# Mutations in a nanobody directed at UPF0248 protein ENU69_11220

The surface covered by the binder comprised strands and neighbouring loops of UPF0248 protein ENU69_11220, from a Candidatus Bathyarchaeota archaeon. The strands presented mostly hydrophobic side chains and an arginine, whereas the loops were largely polar.

Target sequence: MGRLRIRDILNEIKWSGKYRISDIEIYFISRDHRNNVEKVLFTDISELRPGSIIIRKNHEEKYIPHHRIVRIAKISGEVIWSKQST

Starting nanobody (VHH): QVQLQESGGGLVQAGDSLRLSCAASGRTSSIFSMGWFRQAPGKEREFVAGILFDGDSTHYADFVKGRFTISRDNVKNTVYLQMNSLKPEDTAVYYCAANSNYRTITSESDVDYWGQGTQVTVSS

Computed backbone of the complex, before any changes:
Amino acid sequence: MGRLRIRDILNEIKWSGKYRISDIEIYFISRDHRNNVEKVLFTDISELRPGSIIIRKNHEEKYIPHHRIVRIAKISGEVIWSKQST
Amino acid sequence: QVQLQESGGGLVQAGDSLRLSCAASGRTSSIFSMGWFRQAPGKEREFVAGILFDGDSTHYADFVKGRFTISRDNVKNTVYLQMNSLKPEDTAVYYCAANSNYRTITSESDVDYWGQGTQVTVSS
């Protein structure tokens, strides 16, 4: 099966109706510490942009470029998408 | 929270093989790498093998020299350590380790979660 680009999987999650979006988490590399992983809920996304996502949580907005996203997974542990590593 | 449970330890003869398993449970979607450490009586705990889940890249301590293989089953959130050509000096408590950092485990400072340990004893 062909691998979807992160842009495509994010839009599929949001619009396809195939997913329970309250169960989906997004993992990304911290801006300041490249080995640190941060996590948000898909429902924390306020905007999907062509090359990034905007997260709104606790009255703060955060701009996450797609290249910092490393995993999209269900809370159950099922991985929907992951970045290949070297 | 993540919990790790090792299994597969025991008493074997030199030259035998043994396979250790480590099952992760809890919020396992946050785990990016796992590994194995060991501690022989009176010695410091030392790195044995590590695996990064994204791409399955592996690292081994020099003493392994191809005798041990780390692998995983991402469906079951389980890692394995296949230990072949066992020697009496491999006798130790083997600990499963996991982290939520985006890099493989190679030292104790990389570890966020530890298992309880499983005893491996290799008699001559």

All structures and binding outcomes were computed, not measured. Residues were numbered sequentially along each chain, without an antibody numbering scheme. Each candidate was made from, and compared with, the best design so far, termed the template. All mutations were in the binder's CDR loops.

## D54V and G55N

Two adjacent CDR2 residues were replaced, removing a negative charge and a flexible glycine. Their original contacts were unknown because the starting design could not be placed reliably on the target. With both mutations installed, the candidate was predicted to be an inferior binder. Its placement was also uncertain, leaving no structural explanation.

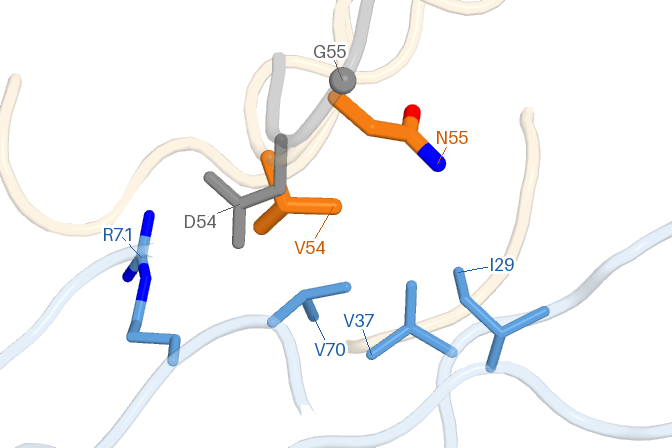
D54V and G55N, with the old binder laid onto the new pose, showing old side chains in gray, new ones in orange and target Ile29, Val37, Val70 and Arg71 in blue. Only one of the repeated predictions is pictured each time, with dashes for its possible hydrogen bonds; a bond that most other predictions lack is treated as absent in the text.

## F32Y

The binder was changed by adding a hydroxyl to Phe32 in CDR1, whose contacts were likewise undefined. The predicted consequence was impaired binding. No reliable pose emerged to account for this, and the starting design remained the template.

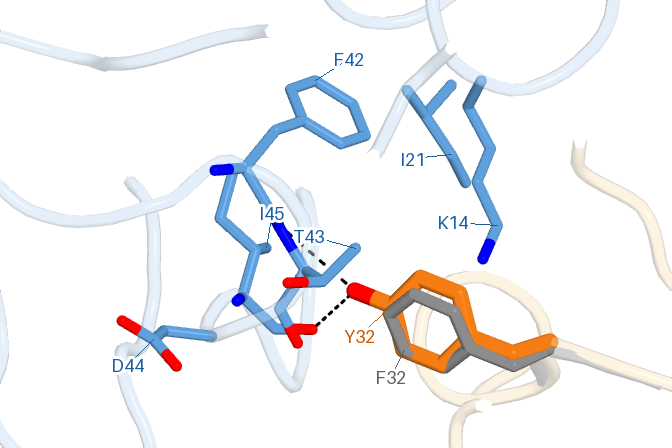
F32Y, with the old binder laid onto the new pose, near target Lys14, Ile21, Phe42 and Asp44.

## D54E, N101L and R103K

Asp54 in CDR2 was lengthened to glutamate, while Asn101 and Arg103 in CDR3 became leucine and lysine. None had assignable contacts beforehand. On evaluation, the candidate was predicted to bind more strongly than the template, which it replaced.

A defined pose appeared. Glu54 formed a salt bridge with target Arg71 and lay against target Ser82 and Lys83. Lys103 rested on target Asn35, and Leu101 grazed target Asn35 and Asn36. Glutamate's longer reach may have helped, but the three contributions could not be separated.

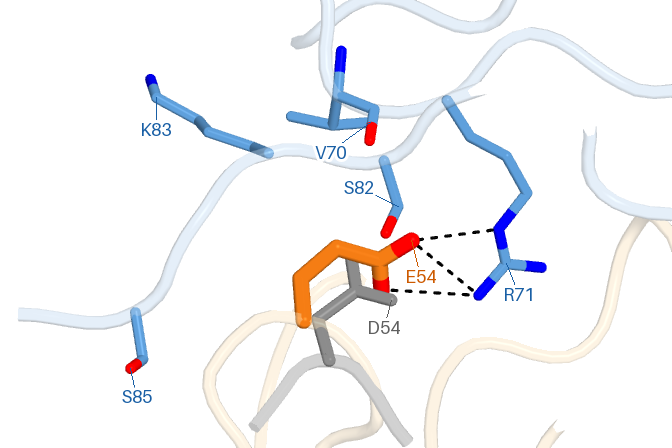
D54E with target Val70, Arg71, Ser82, Lys83 and Ser85.

## I31L and F32Y

In CDR1, Ile31 had made a backbone hydrogen bond to target Arg71, and Phe32 had nestled against target Tyr27, Val37, Val70 and Arg71. The computed verdict on replacing them with leucine and tyrosine was strongly detrimental. The binder no longer had a dependable pose. F32Y had already been unfavorable alone, and burying a hydroxyl in this largely nonpolar patch may have been costly.

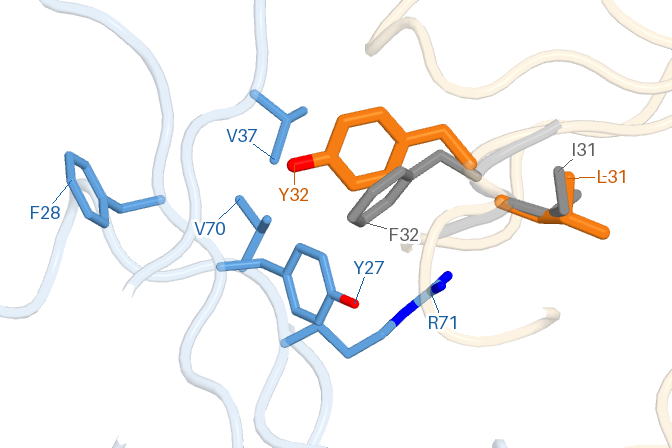
F32Y and I31L, overlaid on the template's pose, with target Tyr27, Val37, Val70 and Arg71.

## S29T and N99H

Ser29 in CDR1 had hydrogen-bonded to target Tyr27, contacted target Tyr27 and Gly77, and made a backbone hydrogen bond to target Arg71. Asn99 in CDR3 had no persistent target contact. With threonine and histidine installed, the candidate was predicted to be superior and became the template.

Thr29 kept the serine's interactions and also reached target Ala73, plausibly through its added methyl group. His99 found no steady partner. Elsewhere, binder Leu101 settled against target Asn35 and Asn36, while binder Arg27 lost a salt bridge to target Glu25 and binder Tyr102 lost packing against target Asn35. The contacts suggested a benefit from Thr29 without excluding an indirect one from His99.

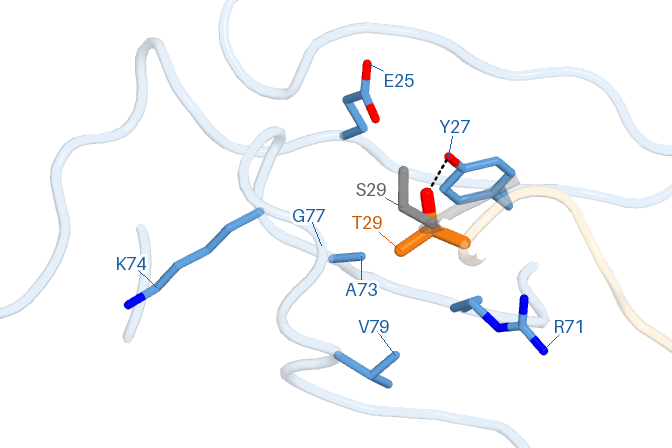
S29T with target Tyr27, Arg71, Ala73 and Gly77.

## I31Y and K103R

The binder was changed at Ile31, whose backbone had bonded to target Arg71, and at Lys103, which had leaned on target Asn35. What followed was a large impairment of predicted binding, with no trustworthy pose. Both replacements were bulkier, but crowding could not be established as the cause.

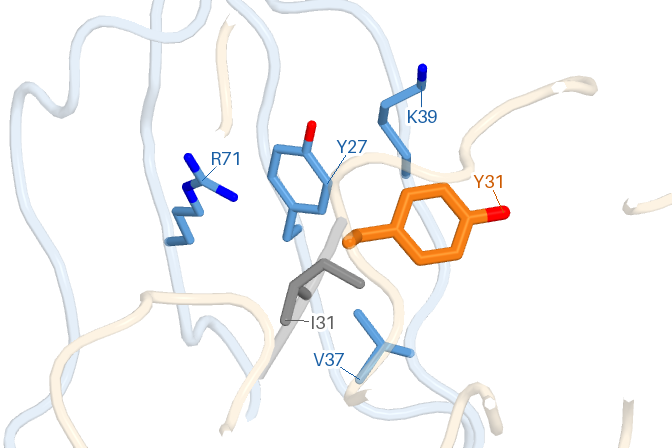
I31Y with target Tyr27, Val37, Lys39 and Arg71.

## L101N and Y102H

In CDR3, Leu101 had contacted target Asn35 and Asn36. Tyr102 had covered target Ile29 and Val70 and shared a main-chain hydrogen bond with target Asn35. The candidate carrying asparagine and histidine was predicted to bind far more weakly than the template.

Asn101 hydrogen-bonded to target Asn36, and His102 retained the tyrosine's partners. Binder Arg27 regained its salt bridge to target Glu25, but binder Glu54 lost its bridge to target Arg71 and its packing against target Ser82. The smaller, more polar side chains may have buried the target surface less effectively.

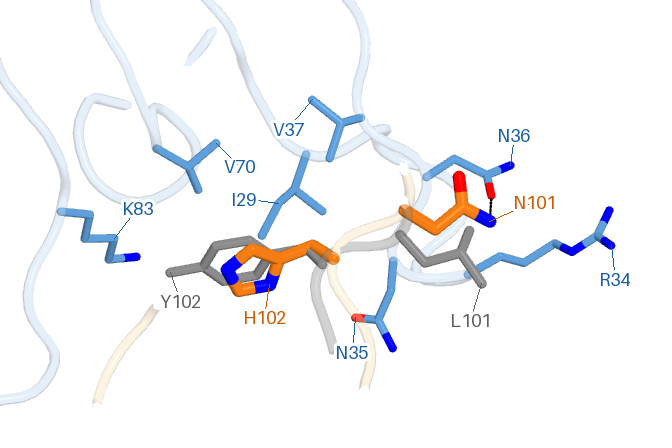
Y102H and L101N with target Ile29, Asn35, Asn36 and Val70.

## I31T and Y102D

Threonine replaced Ile31, a backbone partner of target Arg71, and aspartate replaced Tyr102, which had lain over target Ile29 and Val70. The predicted verdict was heavily detrimental, and the candidate could not be positioned with confidence. Exchanging a ring for a charge beside hydrophobic residues was a plausible cause, although I31T may have contributed.

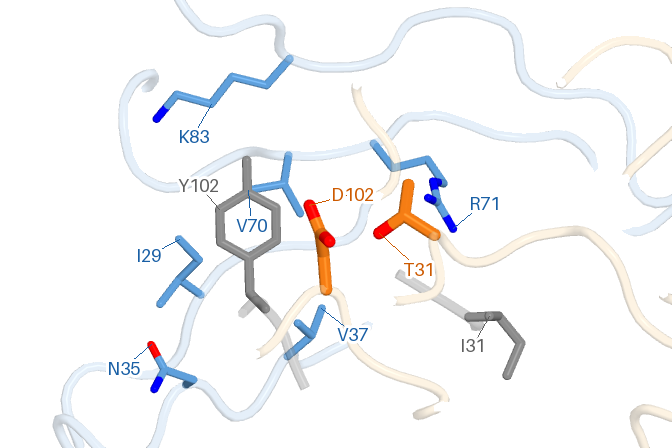
Y102D and I31T, overlaid on the template's pose, with target Ile29, Asn35, Val70 and Arg71.

## E54D and G55D

Glu54 had paired with target Arg71 and contacted target Ser82 and Lys83, while Gly55 had only brushed target Lys83, Gln84 and Ser85. With aspartate installed at both positions, the binder was predicted to be inferior.

Asp54 lacked the salt bridge, instead hydrogen-bonding to the backbone of target Lys83 and Gln84 while still touching the lysine. Asp55 made no lasting contact, and binder Tyr102 gained a backbone hydrogen bond to target Asn35. The new bonds may not have offset the combined loss of the ion pair and glycine's flexibility.

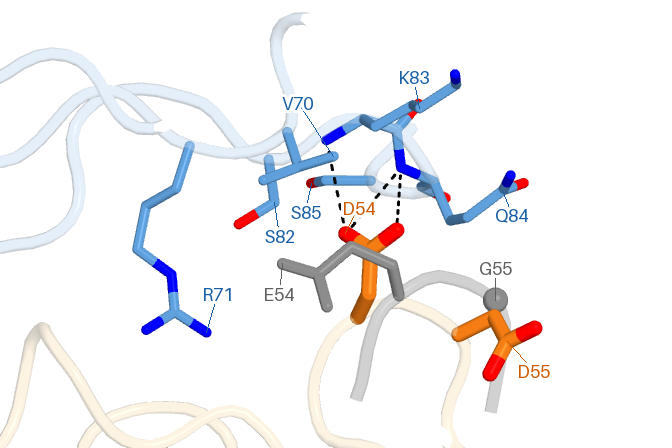
E54D and G55D with target Arg71, Ser82, Lys83, Gln84 and Ser85.

## T104V

The binder was changed at Thr104, a CDR3 residue without steady target contact. Enhanced binding was predicted, and the mutation was carried forward. Val104 did not engage the target either, so contacts did not explain the gain. Replacing a hydroxyl with a methyl may have influenced the loop's conformation.

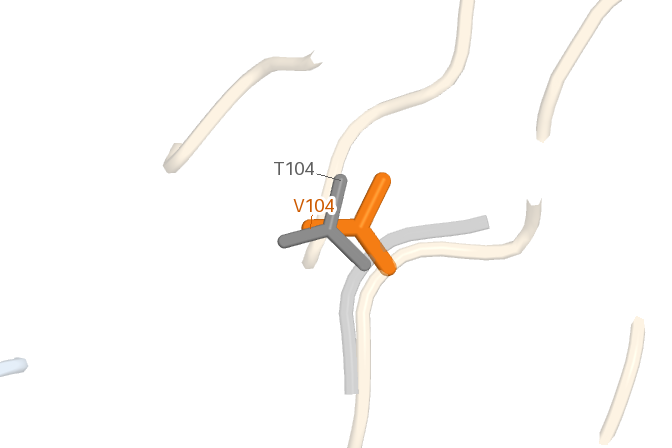
T104V, with no target residue near enough to be drawn.

## R27E, I31Y and L101T

In this template's model, Arg27 in CDR1 had formed a salt bridge with target Glu25 while lying near the like charge of target Lys39. Ile31 had bonded to target Arg71, and Leu101 had rested on target Asn35 and Asn36. On evaluation, the triple mutant was expected to bind more weakly than the template.

Glu27 had no stable partner, Thr101 only skimmed target Arg34 through Val37, and binder Lys103 lost its packing against target Asn35. Looser CDR3 packing and the missing salt bridge were plausible causes. Tyr31 preserved the backbone bond, so tyrosine there did not by itself preclude a defined pose.

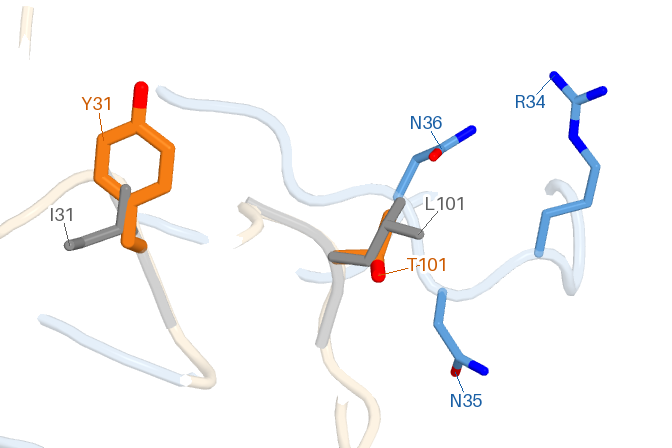
L101T and I31Y with target Arg34, Asn35 and Asn36.

## T29E, F53Y and S100I

Thr29 had fitted against target Tyr27, Ala73 and Gly77, with hydrogen bonds to target Tyr27 and Arg71. Phe53 in CDR2 and Ser100 in CDR3 had made marginal contact with target Arg71 and Val37, respectively. The computed verdict on mutating all three was severely detrimental. No credible pose remained. A long, charged glutamate may have suited the threonine's compact site poorly, but its effect was not isolated.

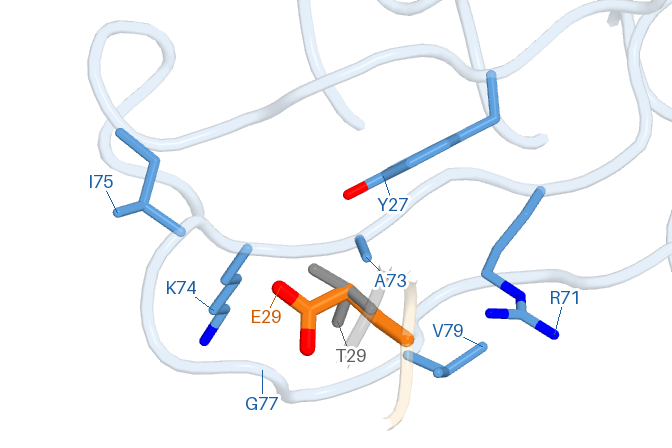
T29E with target Tyr27, Arg71, Ala73 and Gly77.

## G55Y, S100E and Y102L

Gly55 had lightly touched target Lys83 and Ser85, Ser100 had grazed target Val37, and Tyr102 had covered target Ile29 and Val70. With the three mutations installed, the binder was predicted to be far inferior, and its placement became uncertain. Added bulk at position 55, new charge at 100 and loss of the ring at 102 were all possible causes.

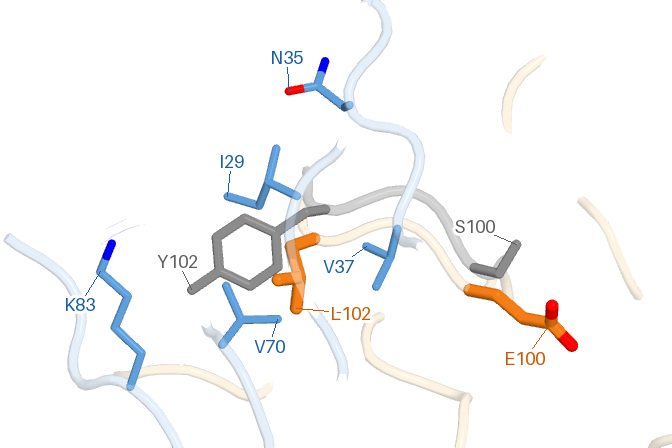
Y102L and S100E, overlaid on the template's pose, with target Ile29, Asn35, Val37 and Val70.

## T29S, I31T and F32I

The binder was changed at three CDR1 residues. Thr29 and Ile31 had both made backbone bonds to target Arg71, and Phe32 had sat against target Tyr27, Val37, Val70 and Arg71. Predicted binding was greatly impaired, and the pose was unresolved. Each replacement was smaller, so the loop may have lost too much nonpolar surface.

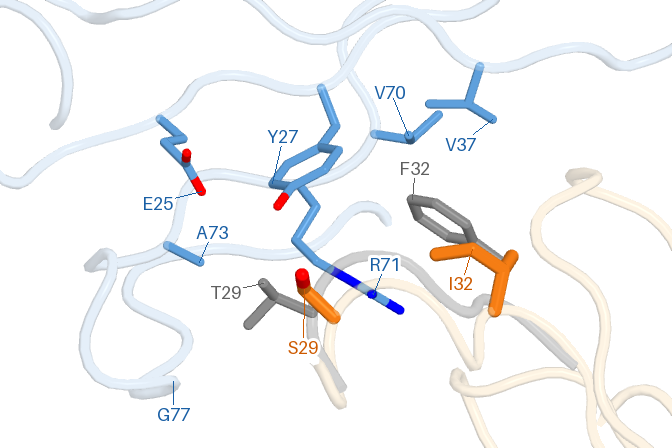
T29S and F32I, overlaid on the template's pose, with target Tyr27, Val37, Val70, Arg71 and Ala73.

## F32I and F53N

Two rings were removed: that of Phe32, seated on the target's strands, and that of Phe53, in glancing contact with target Arg71. This candidate was computed to bind much more weakly than the template and lacked a reliable pose. The result was consistent with branched isoleucine being a poor substitute for a flat ring, although F53N could have shared responsibility.

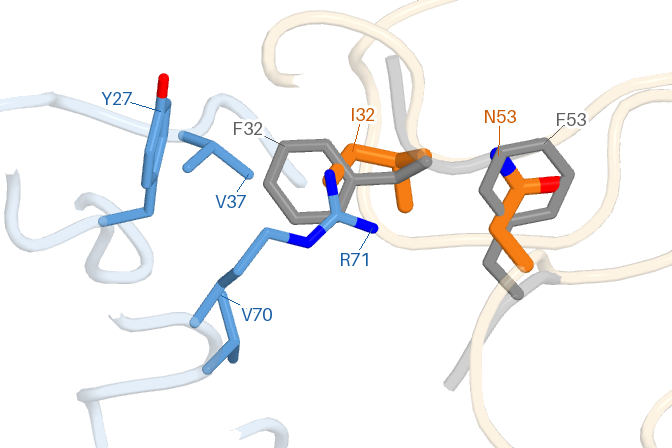
F32I and F53N, overlaid on the template's pose, with target Tyr27, Val37, Val70 and Arg71.

## I31V and E54D

Each side chain was shortened by one carbon. Ile31 had engaged target Arg71 through its backbone, and Glu54 had done so through a salt bridge while contacting target Ser82 and Lys83. The predicted verdict was beneficial, and the candidate became the template.

Val31 kept the backbone bond. Asp54 instead settled against target Ser85, forming hydrogen bonds that included one between the two main chains. These may have compensated for the salt bridge. Because E54D had fared worse alongside G55D, the difference could have reflected retention of Gly55, a benefit from Val31, or both.

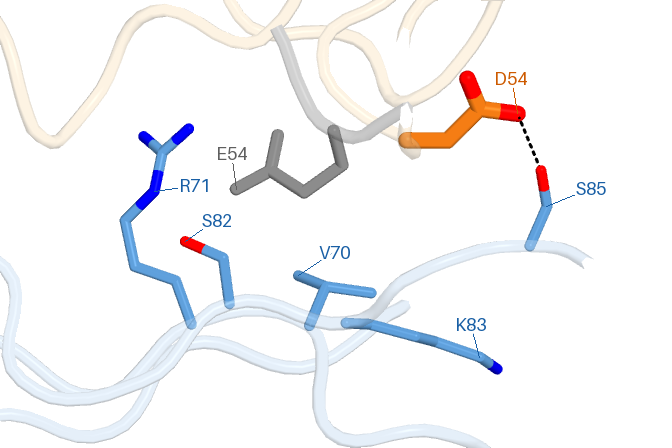
E54D with target Arg71, Ser82, Lys83 and Ser85.

## F32L and Y102L

Phe32 had contacted target Tyr27, Val37, Val70 and Arg71, and Tyr102 had packed against target Ile29 and Val70. With leucine installed at both positions, the binder was predicted to be greatly inferior. It had no well-defined pose, suggesting that hydrophobicity alone could not replace the size and shape of at least one ring.

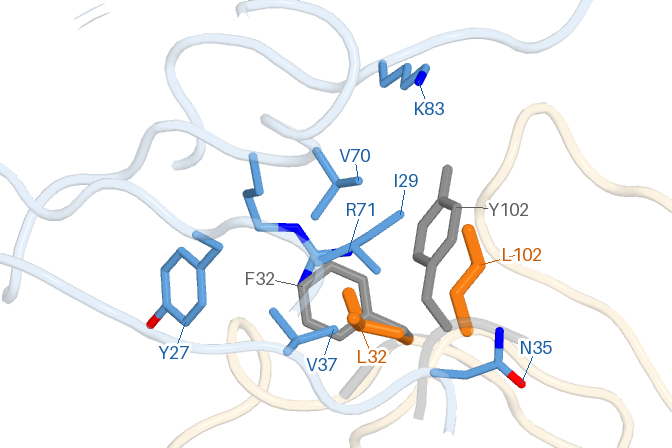
Y102L and F32L, overlaid on the template's pose, with target Tyr27, Ile29, Val37, Val70 and Arg71.

## S29T, I31V, N99H, N101L, R103K and T104V combined

The best design overall was the candidate produced by I31V and E54D, the latter restoring the starting aspartate. It had a confidently modelled interface and was predicted to bind far better than the starting nanobody.

Final sequence: QVQLQESGGGLVQAGDSLRLSCAASGRTTSVFSMGWFRQAPGKEREFVAGILFDGDSTHYADFVKGRFTISRDNVKNTVYLQMNSLKPEDTAVYYCAAHSLYKVITSESDVDYWGQGTQVTVSS

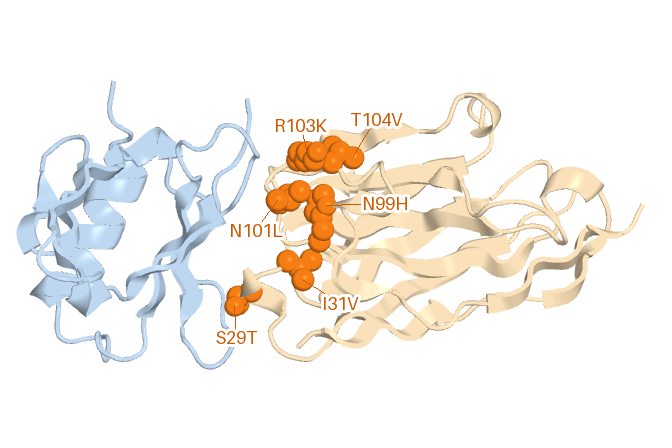
The whole final complex, with the target in pale blue, the binder in pale orange and side chains differing from the start as orange spheres.

The predictions favored two binder aromatics on the target's strands: Phe32 against target Tyr27, Val37, Val70 and Arg71, and Tyr102 against target Ile29 and Val70, with a main-chain bond to target Asn35. Beside them, the small hydroxyl-bearing Thr29 combined hydrogen bonding with packing, and the backbones of Thr29 and the compact Val31 held target Arg71.

On the target's loops, the favored design placed nonpolar Leu101 and long-chained Lys103 against target Asn35. An acidic residue at binder position 54, followed by glycine, reached either target Arg71 as glutamate or target Ser85 as aspartate. Binder Val104 was preferred despite making no steady contact.

The predictions disfavored every candidate that altered binder Phe32 or Tyr102, replaced Gly55, made position 101 polar again or put a charge at position 29. These were the changes to avoid, with the caveat that only F32Y and T104V were examined alone.